# Designing a minibinder against RecA

The target is recombinase RecA from Nitrososphaerota, possibly a single domain of it.

Target sequence: MISEILDNSGFNTLIYDDPYAKICLITSIILEFQNNTEYQKKIAYIDLDAAFTSYAKAGLIPFIEIEKIDDDIYQSQSGGLKIYLPSKDILDFIVVDLIKSMEEYSLIIFDSINSFYNLFYDKIVPSSNNSLKIGSLNQLLYFFLMLILKHTSYFNIPFLVTSMIRYKRKGVVTSNRLLNKKSSLNFYVKMKNINDLSVTILRHPKINQKNFIIKNKISSWS

Starting binder sequence: MDDIKKILDAIYAIIAKIAKKMIDKVENGDDEDPLTIEEIDQIVDAIEELIEEYKKIIKKKKK

The two are predicted to dock like this:
């Protein structure tokens, strides 16, 4: 089970270049957690990409039907998945809301680091050449991730963070050495074929370079 | 009991204010003299410790 490799003591970084492969793997992880939760603990999904939410609203995510419960919050029909759709105006609210209820969750998903930078992109593009402006944005990201991580670690809740491999937008380079030091597991996903996902462990505390094949639950369900 | 909940609410409000100030610095393109990584780690550690201490007190009084 892919969910069994996740670590509770640091954050787990899912690296991808194909956004569809990421959605497929996250779906499998969510379904595994929902099947294993005896007391109906929730999953929190901070959907900065808005892609998972769009797929779920379109009925493209099997077993997961979502409804809007507040201006920026969706919830699955079962109540086991809570999705935040952040804008820069409500990031502070989302972090506080999550921390207030952290012990109600079995998994926290932050999707994605590159989309976090995109929330602020139009402030940095025209006039800046602009490593210095990225500095305060890196600090804000570090503050949010560490604040969440400290609480997930306290409750032994895995924290999953996604990052697009080599995000290529010129004004935003998302290679962040500090975040890499805090990540205890790095793994990579791609489509092997329409029915199968290839998952590669890139960094593990003990063993390097394991490959796993995981069934794509989205393709078998349409 | 009400006083403990008020303190906890004040801590949540402080987190929101810190986050808002940092968001405003990003939006204004303000990179002058930022917090160090050690200072951020200390703030985060202090916040978590305070929140969980007061949550425990509230839970004990409920029993």
């Amino acid at each position: 089970m892919i969910s069994e490799i996740l670590d509770n003591s640091g954050f787990n970084t899912l690296i991808y270049d194909d956004p569809y492969a990421k959605i497929c793997l996250i779906t499998s992880i969510i379904l595994e957690f929902q099947n294993n939760t005896e007391y109906q603990k929730k999953i929190a999904y901070i959907d900065l990409d808005a892609a998972f939410t769009s797929y779920a609203k379109a009925g493209l995510i099997p077993f997961i039907e979502i409804e809007k419960i507040d201006d920026d919050i969706y919830q699955s029909q079962s109540g086991g998945l809570k999705i935040y759709l952040p804008s820069k105006d409500i990031l502070d609210f989302i972090v506080v809301d999550l921390i207030k209820s952290m012990e109600e969750y079995s998994l926290i998903i932050f999707d994605s680091i590159n989309s976090f930078y995109n929330l602020f992109y139009d402030k940095i593009v025209p006039s800046s050449n602009n490593s210095l402006k990225i500095g305060s944005l890196n600090q804000l990201l570090y503050f949010f991730l560490m604040l969440i991580l400290k609480h997930t670690s306290y409750f032994n809740i895995p924290f999953l963070v996604t990052s697009m491999i080599r995000y290529k937008r010129k004004g935003v380079v998302t290679s962040n050495r500090l975040l890499n030091k805090k990540s205890s597991l790095n793994f990579y996903v791609k489509m092997k074929n329409i029915n199968d996902l290839s998952v590669t462990i890139l960094r593990h505390p003990k063993i390097n370079q394991k490959n796993f094949i995981i069934k794509n639950k989205i393709s078998s369900w349409s | 009991m009400d006083d403990i909940k008020k303190i906890l609410d004040a801590i949540y409000a402080i987190i929101a204010k810190i986050a808002k100030k940092m968001i405003d610095k990003v939006e204004n393109g303000d990179d002058e003299d930022p917090l160090t990584i050690e200072e951020i780690d200390q703030i985060v550690d202090a916040i978590e410790e305070l929140i969980e201490e007061y949550k425990k007190i509230i839970k004990k009084k409920k029993k």

Every statement about binding here rests on a computed assessment of a modelled structure, and neither structures nor outcomes have been measured.

## Mutant 1

Problem: Met22, in the binder's first helix, lies against the target's Gln139, Leu140 and Phe143. What happens with glutamine in its place?

Solution: Predicted binding is greatly reduced, so the starting design remains the running best. Gln22 hydrogen-bonds to the target's Gln139 and Ser136 backbone and still meets Leu140, but loses Phe143. These bonds probably cannot repay the cost of burying a polar amide.

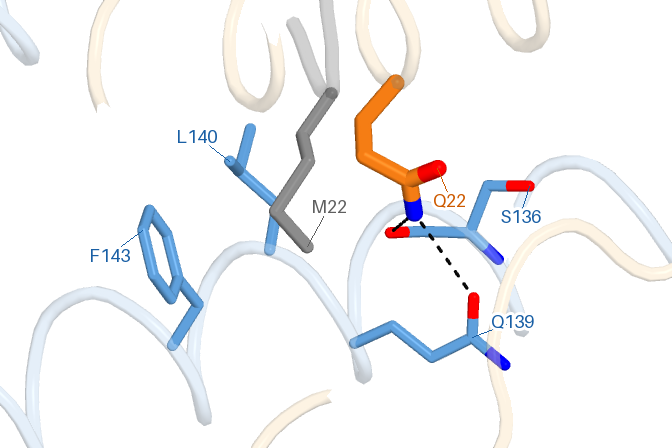
Glutamine in place of Met22 near the target's Ser136, Gln139, Leu140 and Phe143, with the old side chain gray, the new one orange and target residues blue. The close-ups each come from a single predicted structure, whose polar contacts are dashed; the discussion ignores those that don't recur across predictions.

## Mutant 2

Problem: Ile15, in the first helix, rests on the target's Val96. How does valine in its place fare?

Solution: Predicted binding is improved, and this becomes the running best. Val15 keeps the Val96 contact, while the binder's Glu27 no longer lies near the target's like-charged Asp89. A smaller side chain may let the helix settle better, though the local contacts do not explain the gain.

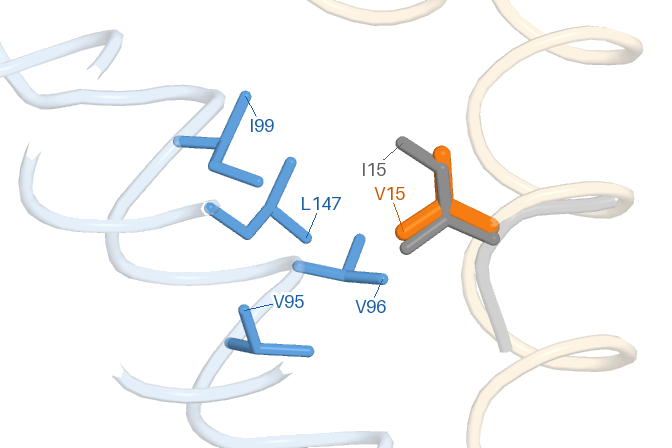
Valine in place of Ile15, with the target's Val95, Val96, Ile99 and Leu147.

## Mutant 3

Problem: Val15 touches the target's Val96, and the backbone of the binder's loop residue Asp30 hydrogen-bonds to the target's Ser136. What follows from methionine in place of Val15 and leucine in place of Asp30?

Solution: The mutant is expected to be a much weaker binder, and the model cannot place it reliably. Methionine may crowd the site, or leucine may disturb the loop; their effects cannot be separated.

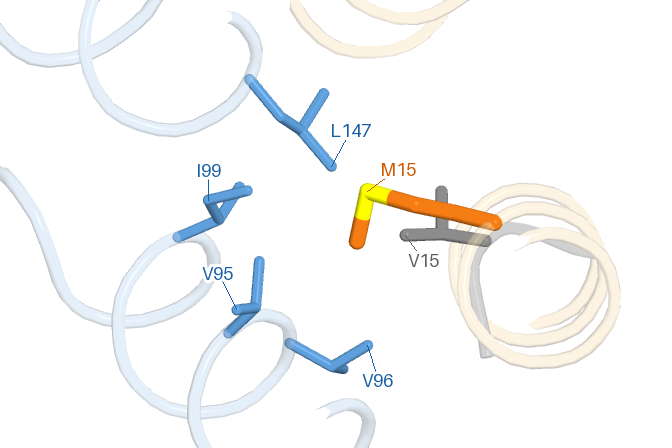
Methionine in place of Val15, with the target's Val95, Val96, Ile99 and Leu147.

## Mutant 4

Problem: Ala16, in the first helix, grazes the target's Asp92 and Val96, while Ile51, in the second, meets the target's Ile99. What about serine in place of Ala16 and valine in place of Ile51?

Solution: A stronger binder is predicted, and both substitutions join the running best. Ser16 hydrogen-bonds to Asp92, and Val51 touches the target's His151 as well as Ile99. Either the new bond or a closer fit could be responsible.

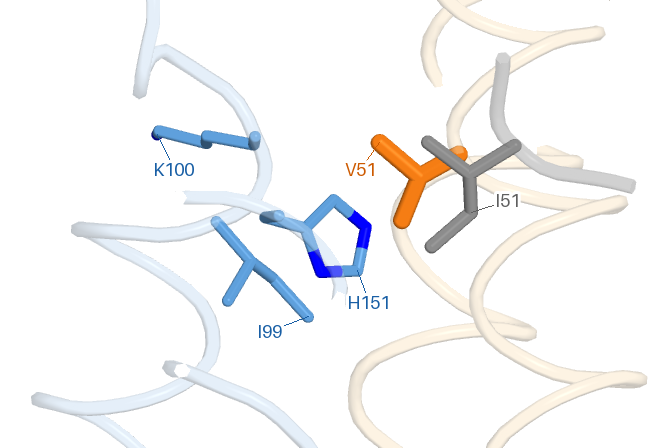
Valine in place of Ile51, with the target's Ile99, Lys100 and His151.

## Mutant 5

Problem: Leu8, early in the first helix, leans on the target's Lys100. What does phenylalanine do in its place?

Solution: Predicted binding is reduced, so leucine stays. Phe8 reaches the target's Val96 as well as Lys100, so lost contact is not the explanation. The rigid ring may fit this edge less comfortably.

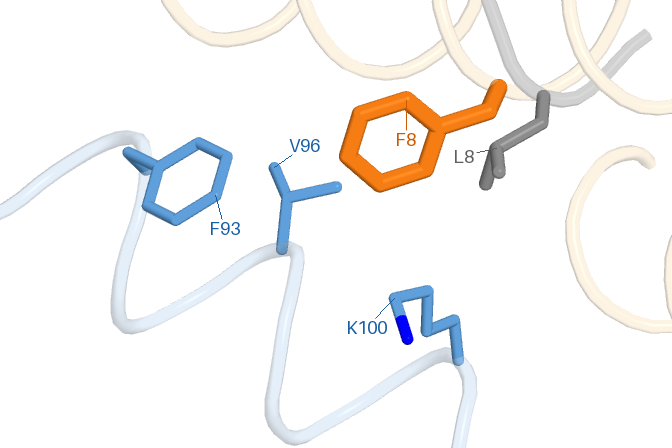
Phenylalanine in place of Leu8, with the target's Phe93, Val96 and Lys100.

## Mutant 6

Problem: In the first helix, Tyr12 sits against the target's Phe93 and Val96, and Lys25 brushes the target's Lys133 and Ser136. What comes of phenylalanine in place of Tyr12 and arginine in place of Lys25?

Solution: Predicted binding is essentially unchanged, and neither is kept. Phe12 meets the target's Asp92 and Phe93, while Arg25 stays at the fringe. Preserving the ring and the positive charge probably preserves most of the chemistry.

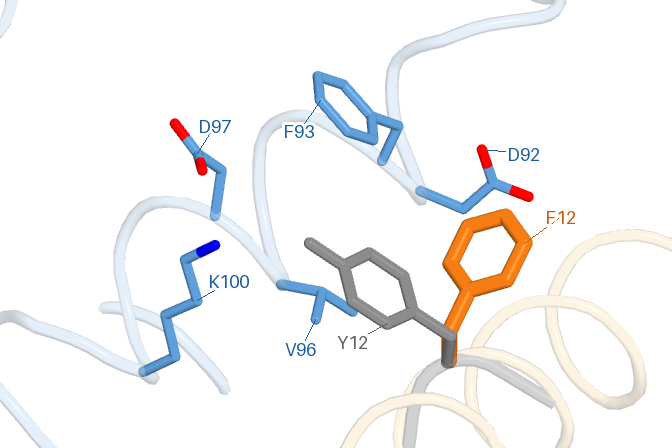
Phenylalanine in place of Tyr12, with the target's Asp92, Phe93, Val96, Asp97 and Lys100.

## Mutant 7

Problem: Met22 contacts the target's Gln139 and Leu140, and its neighbor Ile23 contacts the target's Phe120 and Leu140. What results from glutamine in place of Met22 and serine in place of Ile23?

Solution: Predicted binding is sharply reduced, with no dependable docked arrangement. Both substitutions put polar groups against a greasy patch. Glutamine alone was costly in mutant 1, so serine's share is unknown.

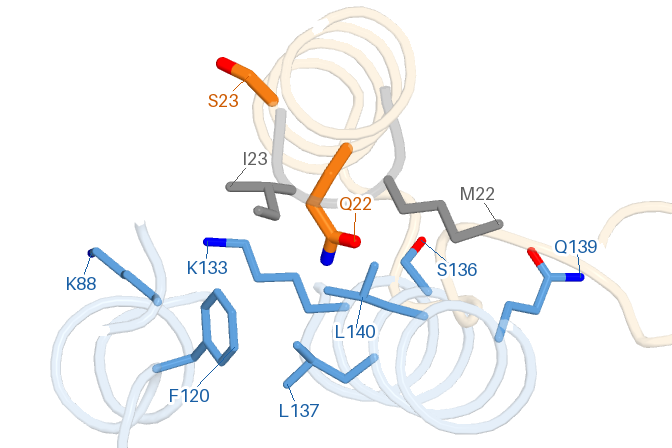
Glutamine in place of Met22 and serine in place of Ile23, with the target's Phe120, Ser136, Gln139 and Leu140.

## Mutant 8

Problem: The binder's Ser16 hydrogen-bonds to the target's Asp92. How does arginine in its place compare?

Solution: Predicted binding is about the same, so serine remains. Arg16 forms a salt bridge with Asp92 and lies along the target's Phe93 and Val96. The binder's Leu8, Ile11 and Tyr12 give up contacts, which may offset the gain.

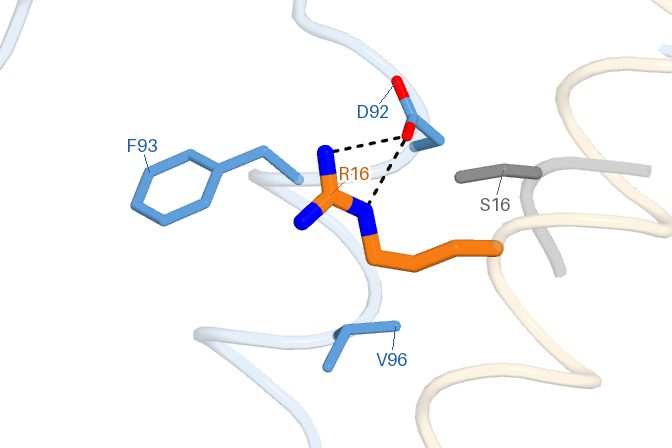
Arginine in place of Ser16, with the target's Asp92, Phe93 and Val96.

## Mutant 9

Problem: Val44, in the second helix, nestles among the target's Phe143, Met146, Leu147 and Lys150. What is the effect of isoleucine in its place?

Solution: The mutant is expected to bind about as well, and valine is retained. Ile44 touches the same residues, suggesting that this hydrophobic site accepts an extra carbon without rewarding it.

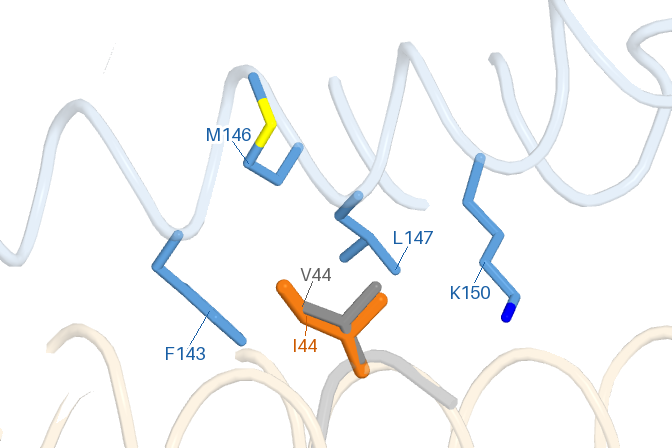
Isoleucine in place of Val44, with the target's Phe143, Met146, Leu147 and Lys150.

## Mutant 10

Problem: The binder's Val51 touches the target's Ile99 and His151. What happens with lysine in its place?

Solution: A much weaker binder is expected. Lys51 hydrogen-bonds to His151 but gives up Ile99. The site seems to prefer a nonpolar side chain, and the target's nearby Lys100 may make a positive charge less welcome still.

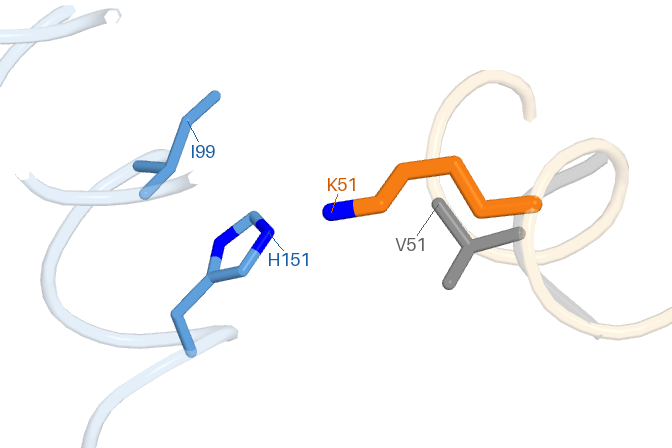
Lysine in place of Val51, with the target's Ile99 and His151.

## Mutant 11

Problem: In the second helix, Ile43 meets the target's Phe143, and Glu48 lies along the target's Lys150 and His151. What about leucine in place of Ile43 and isoleucine in place of Glu48?

Solution: Predicted binding is roughly unchanged, and the running best stands. Leu43 only skims Phe143, while Ile48 keeps glutamate's partners and adds the target's Tyr154. A small loss and a small gain may cancel.

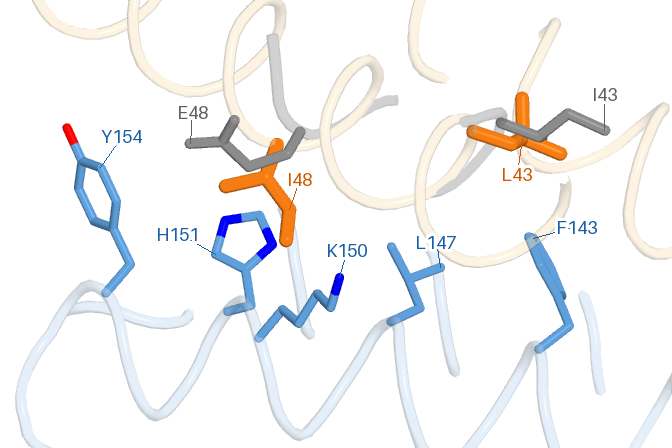
Leucine in place of Ile43 and isoleucine in place of Glu48, with the target's Phe143, Leu147, Lys150, His151 and Tyr154.

## Mutant 12

Problem: The binder's Val44 sits against the target's Phe143, Met146, Leu147 and Lys150. How does glutamate in its place fare?

Solution: Predicted binding is severely reduced, and no trustworthy complex emerges. Although Lys150 offers an opposite charge, the site is mostly hydrophobic, and stripping water from a carboxylate there is probably too costly.

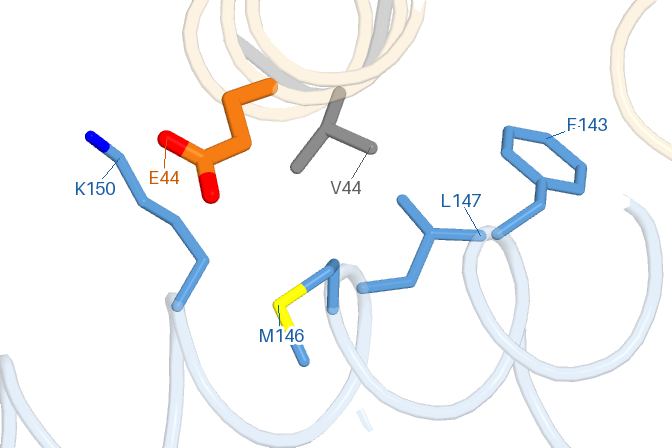
Glutamate in place of Val44, with the target's Phe143, Met146, Leu147 and Lys150.

## Mutant 13

Problem: Lys25, late in the first helix, makes only glancing contact with the target's Lys133 and Ser136. What follows from valine in its place?

Solution: This is expected to be a stronger binder, and it becomes the running best. Val25 settles against the target's Leu132 and Ser136, and the binder's Met22 backbone gains a hydrogen bond to Ser136. Valine likely adds hydrophobic contact while removing a positive charge near Lys133, which arginine would retain.

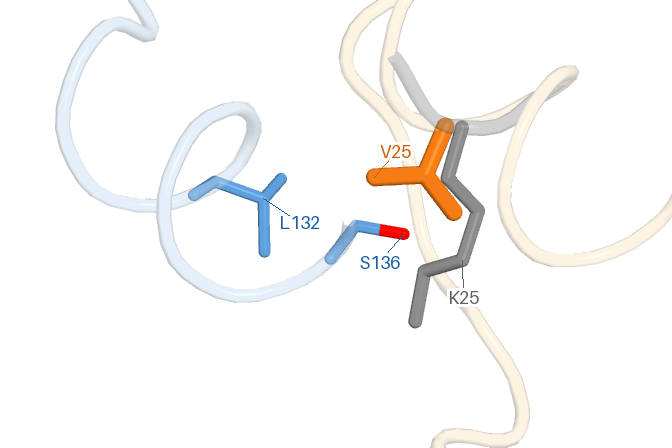
Valine in place of Lys25, with the target's Leu132 and Ser136.

## Mutant 14

Problem: The binder's Val26 presses on the target's Phe120 and Leu137, and its backbone hydrogen-bonds to the target's Lys133. What does glycine do in its place?

Solution: Predicted binding is reduced, so valine stays. Gly26 hardly reaches the target, and the binder's Val25 loses the target's Leu132. Removing the side chain presumably leaves a hydrophobic gap and loosens the helix end.

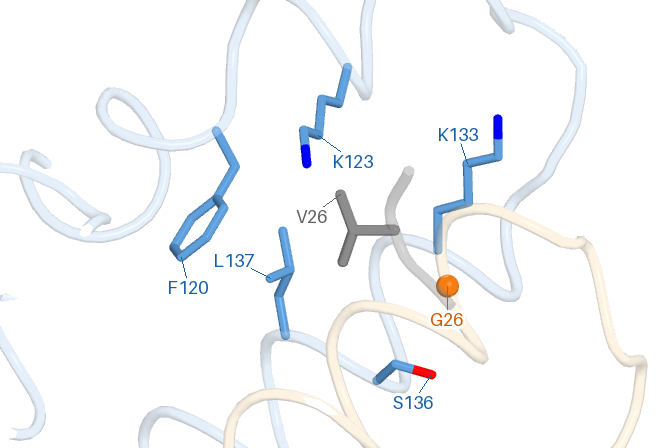
Glycine in place of Val26, with the target's Phe120, Lys123, Lys133, Ser136 and Leu137.

## Mutant 15

Problem: In the second helix, Asp41 touches and hydrogen-bonds to the target's Tyr142, and Glu48 contacts the target's Lys150 and His151. What results from arginine in place of Asp41 and alanine in place of Glu48?

Solution: The mutant is expected to be a far weaker binder, and its position on the target is uncertain. Losing the Tyr142 bond, shortening residue 48 or making this face more positive near Lys150 could each contribute.

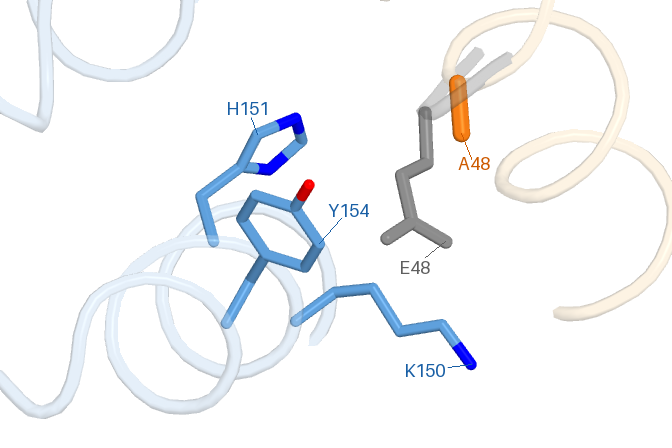
Alanine in place of Glu48, with the target's Lys150, His151 and Tyr154.

## Mutant 16

Problem: Glu52, in the second helix, just reaches the target's Tyr154. How does leucine in its place compare?

Solution: Predicted binding is effectively unchanged, and glutamate is kept. Leu52 does lie against Tyr154, but this peripheral contact may be too exposed to matter.

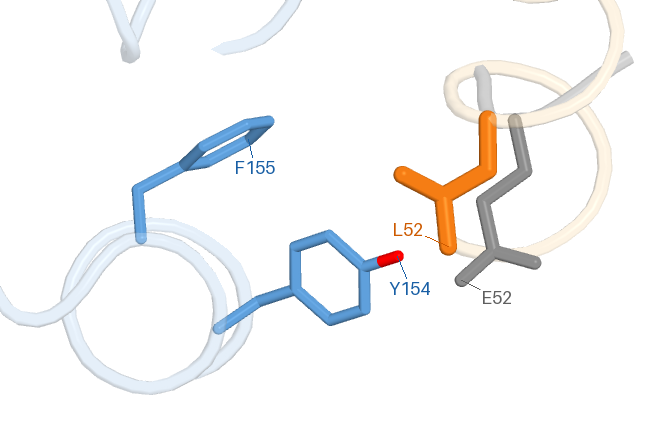
Leucine in place of Glu52, with the target's Tyr154 and Phe155.

## Mutant 17

Problem: Glu27, at the end of the first helix, rests against the target's Lys123. What is the effect of leucine in its place?

Solution: A weaker binder is predicted, so glutamate remains. Leu27 contacts the target's Lys88 and Phe120 instead. An acidic side chain probably suits this lysine-flanked rim better.

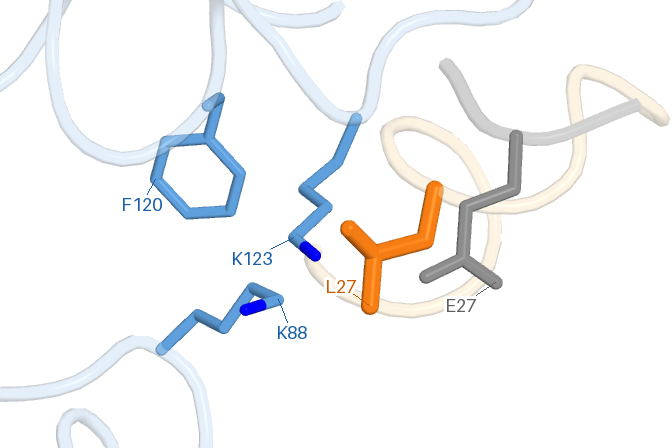
Leucine in place of Glu27, with the target's Lys88, Phe120 and Lys123.

## Mutant 18

Problem: The binder's Tyr12 touches the target's Phe93 and Val96, and its Ile23 touches the target's Phe120 and Leu140. What comes of histidine in place of Tyr12 and tryptophan in place of Ile23?

Solution: Predicted binding is reduced, and neither is adopted. His12 keeps tyrosine's partners, while Trp23 trades Leu140 for the target's Lys88. The binder's Met22, Val25 and Val26 also lose contacts. Tryptophan's bulk may push the helix away, though histidine could share the blame.

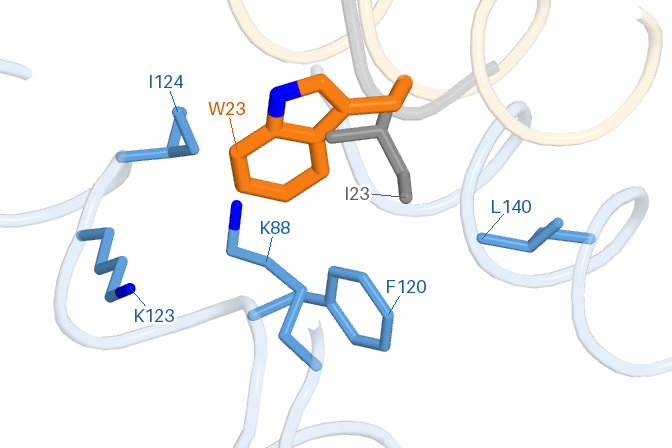
Tryptophan in place of Ile23, with the target's Lys88, Phe120, Lys123, Ile124 and Leu140.

## The overall best

Mutant 13 is the best design, with a confidently modelled interface and predicted binding greatly improved over the start. It carries valine in place of Ile15, Lys25 and Ile51, and serine in place of Ala16.

Final sequence: MDDIKKILDAIYAIVSKIAKKMIDVVENGDDEDPLTIEEIDQIVDAIEELVEEYKKIIKKKKK

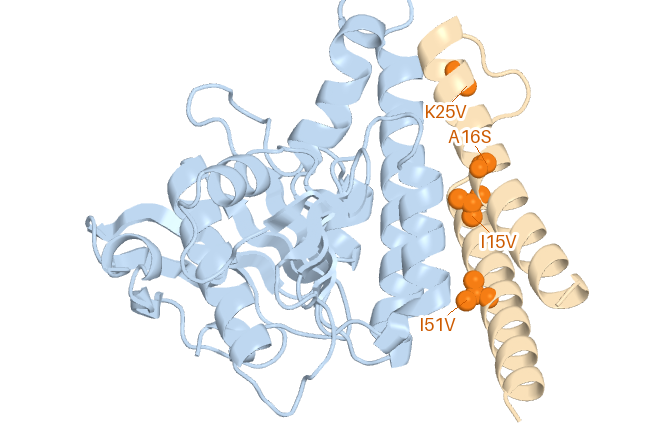
The final complex, with the target pale blue, the binder pale orange and side chains that differ from the start as orange spheres.

## What this target wants

The predictions favor two helices presenting modestly sized hydrophobic side chains. On the binder's first helix, Val15 meets the target's Val96, Phe143 and Leu147, while Met22, Ile23, Val25 and Val26 cover its Phe120, Leu132, Leu137 and Leu140. On the second, Ile40, Val44 and Ile47 gather around the target's Phe143, and Val51 meets its Ile99.

Polar partners line the edges: the binder's Ser16, Asp41, Asp45 and Lys55 pair with the target's Asp92, Tyr142, Lys150 and Glu103, respectively, though most of these were not tested alone. Binder position 27 favors glutamate over leucine.

The predictions argue against polar or charged residues at binder positions 22, 44 and 51, glycine at 26 and phenylalanine at 8. Extra contacts at 16 or 52 bring no predicted gain, and a new hydrogen bond does not appear to make up for lost hydrophobic packing.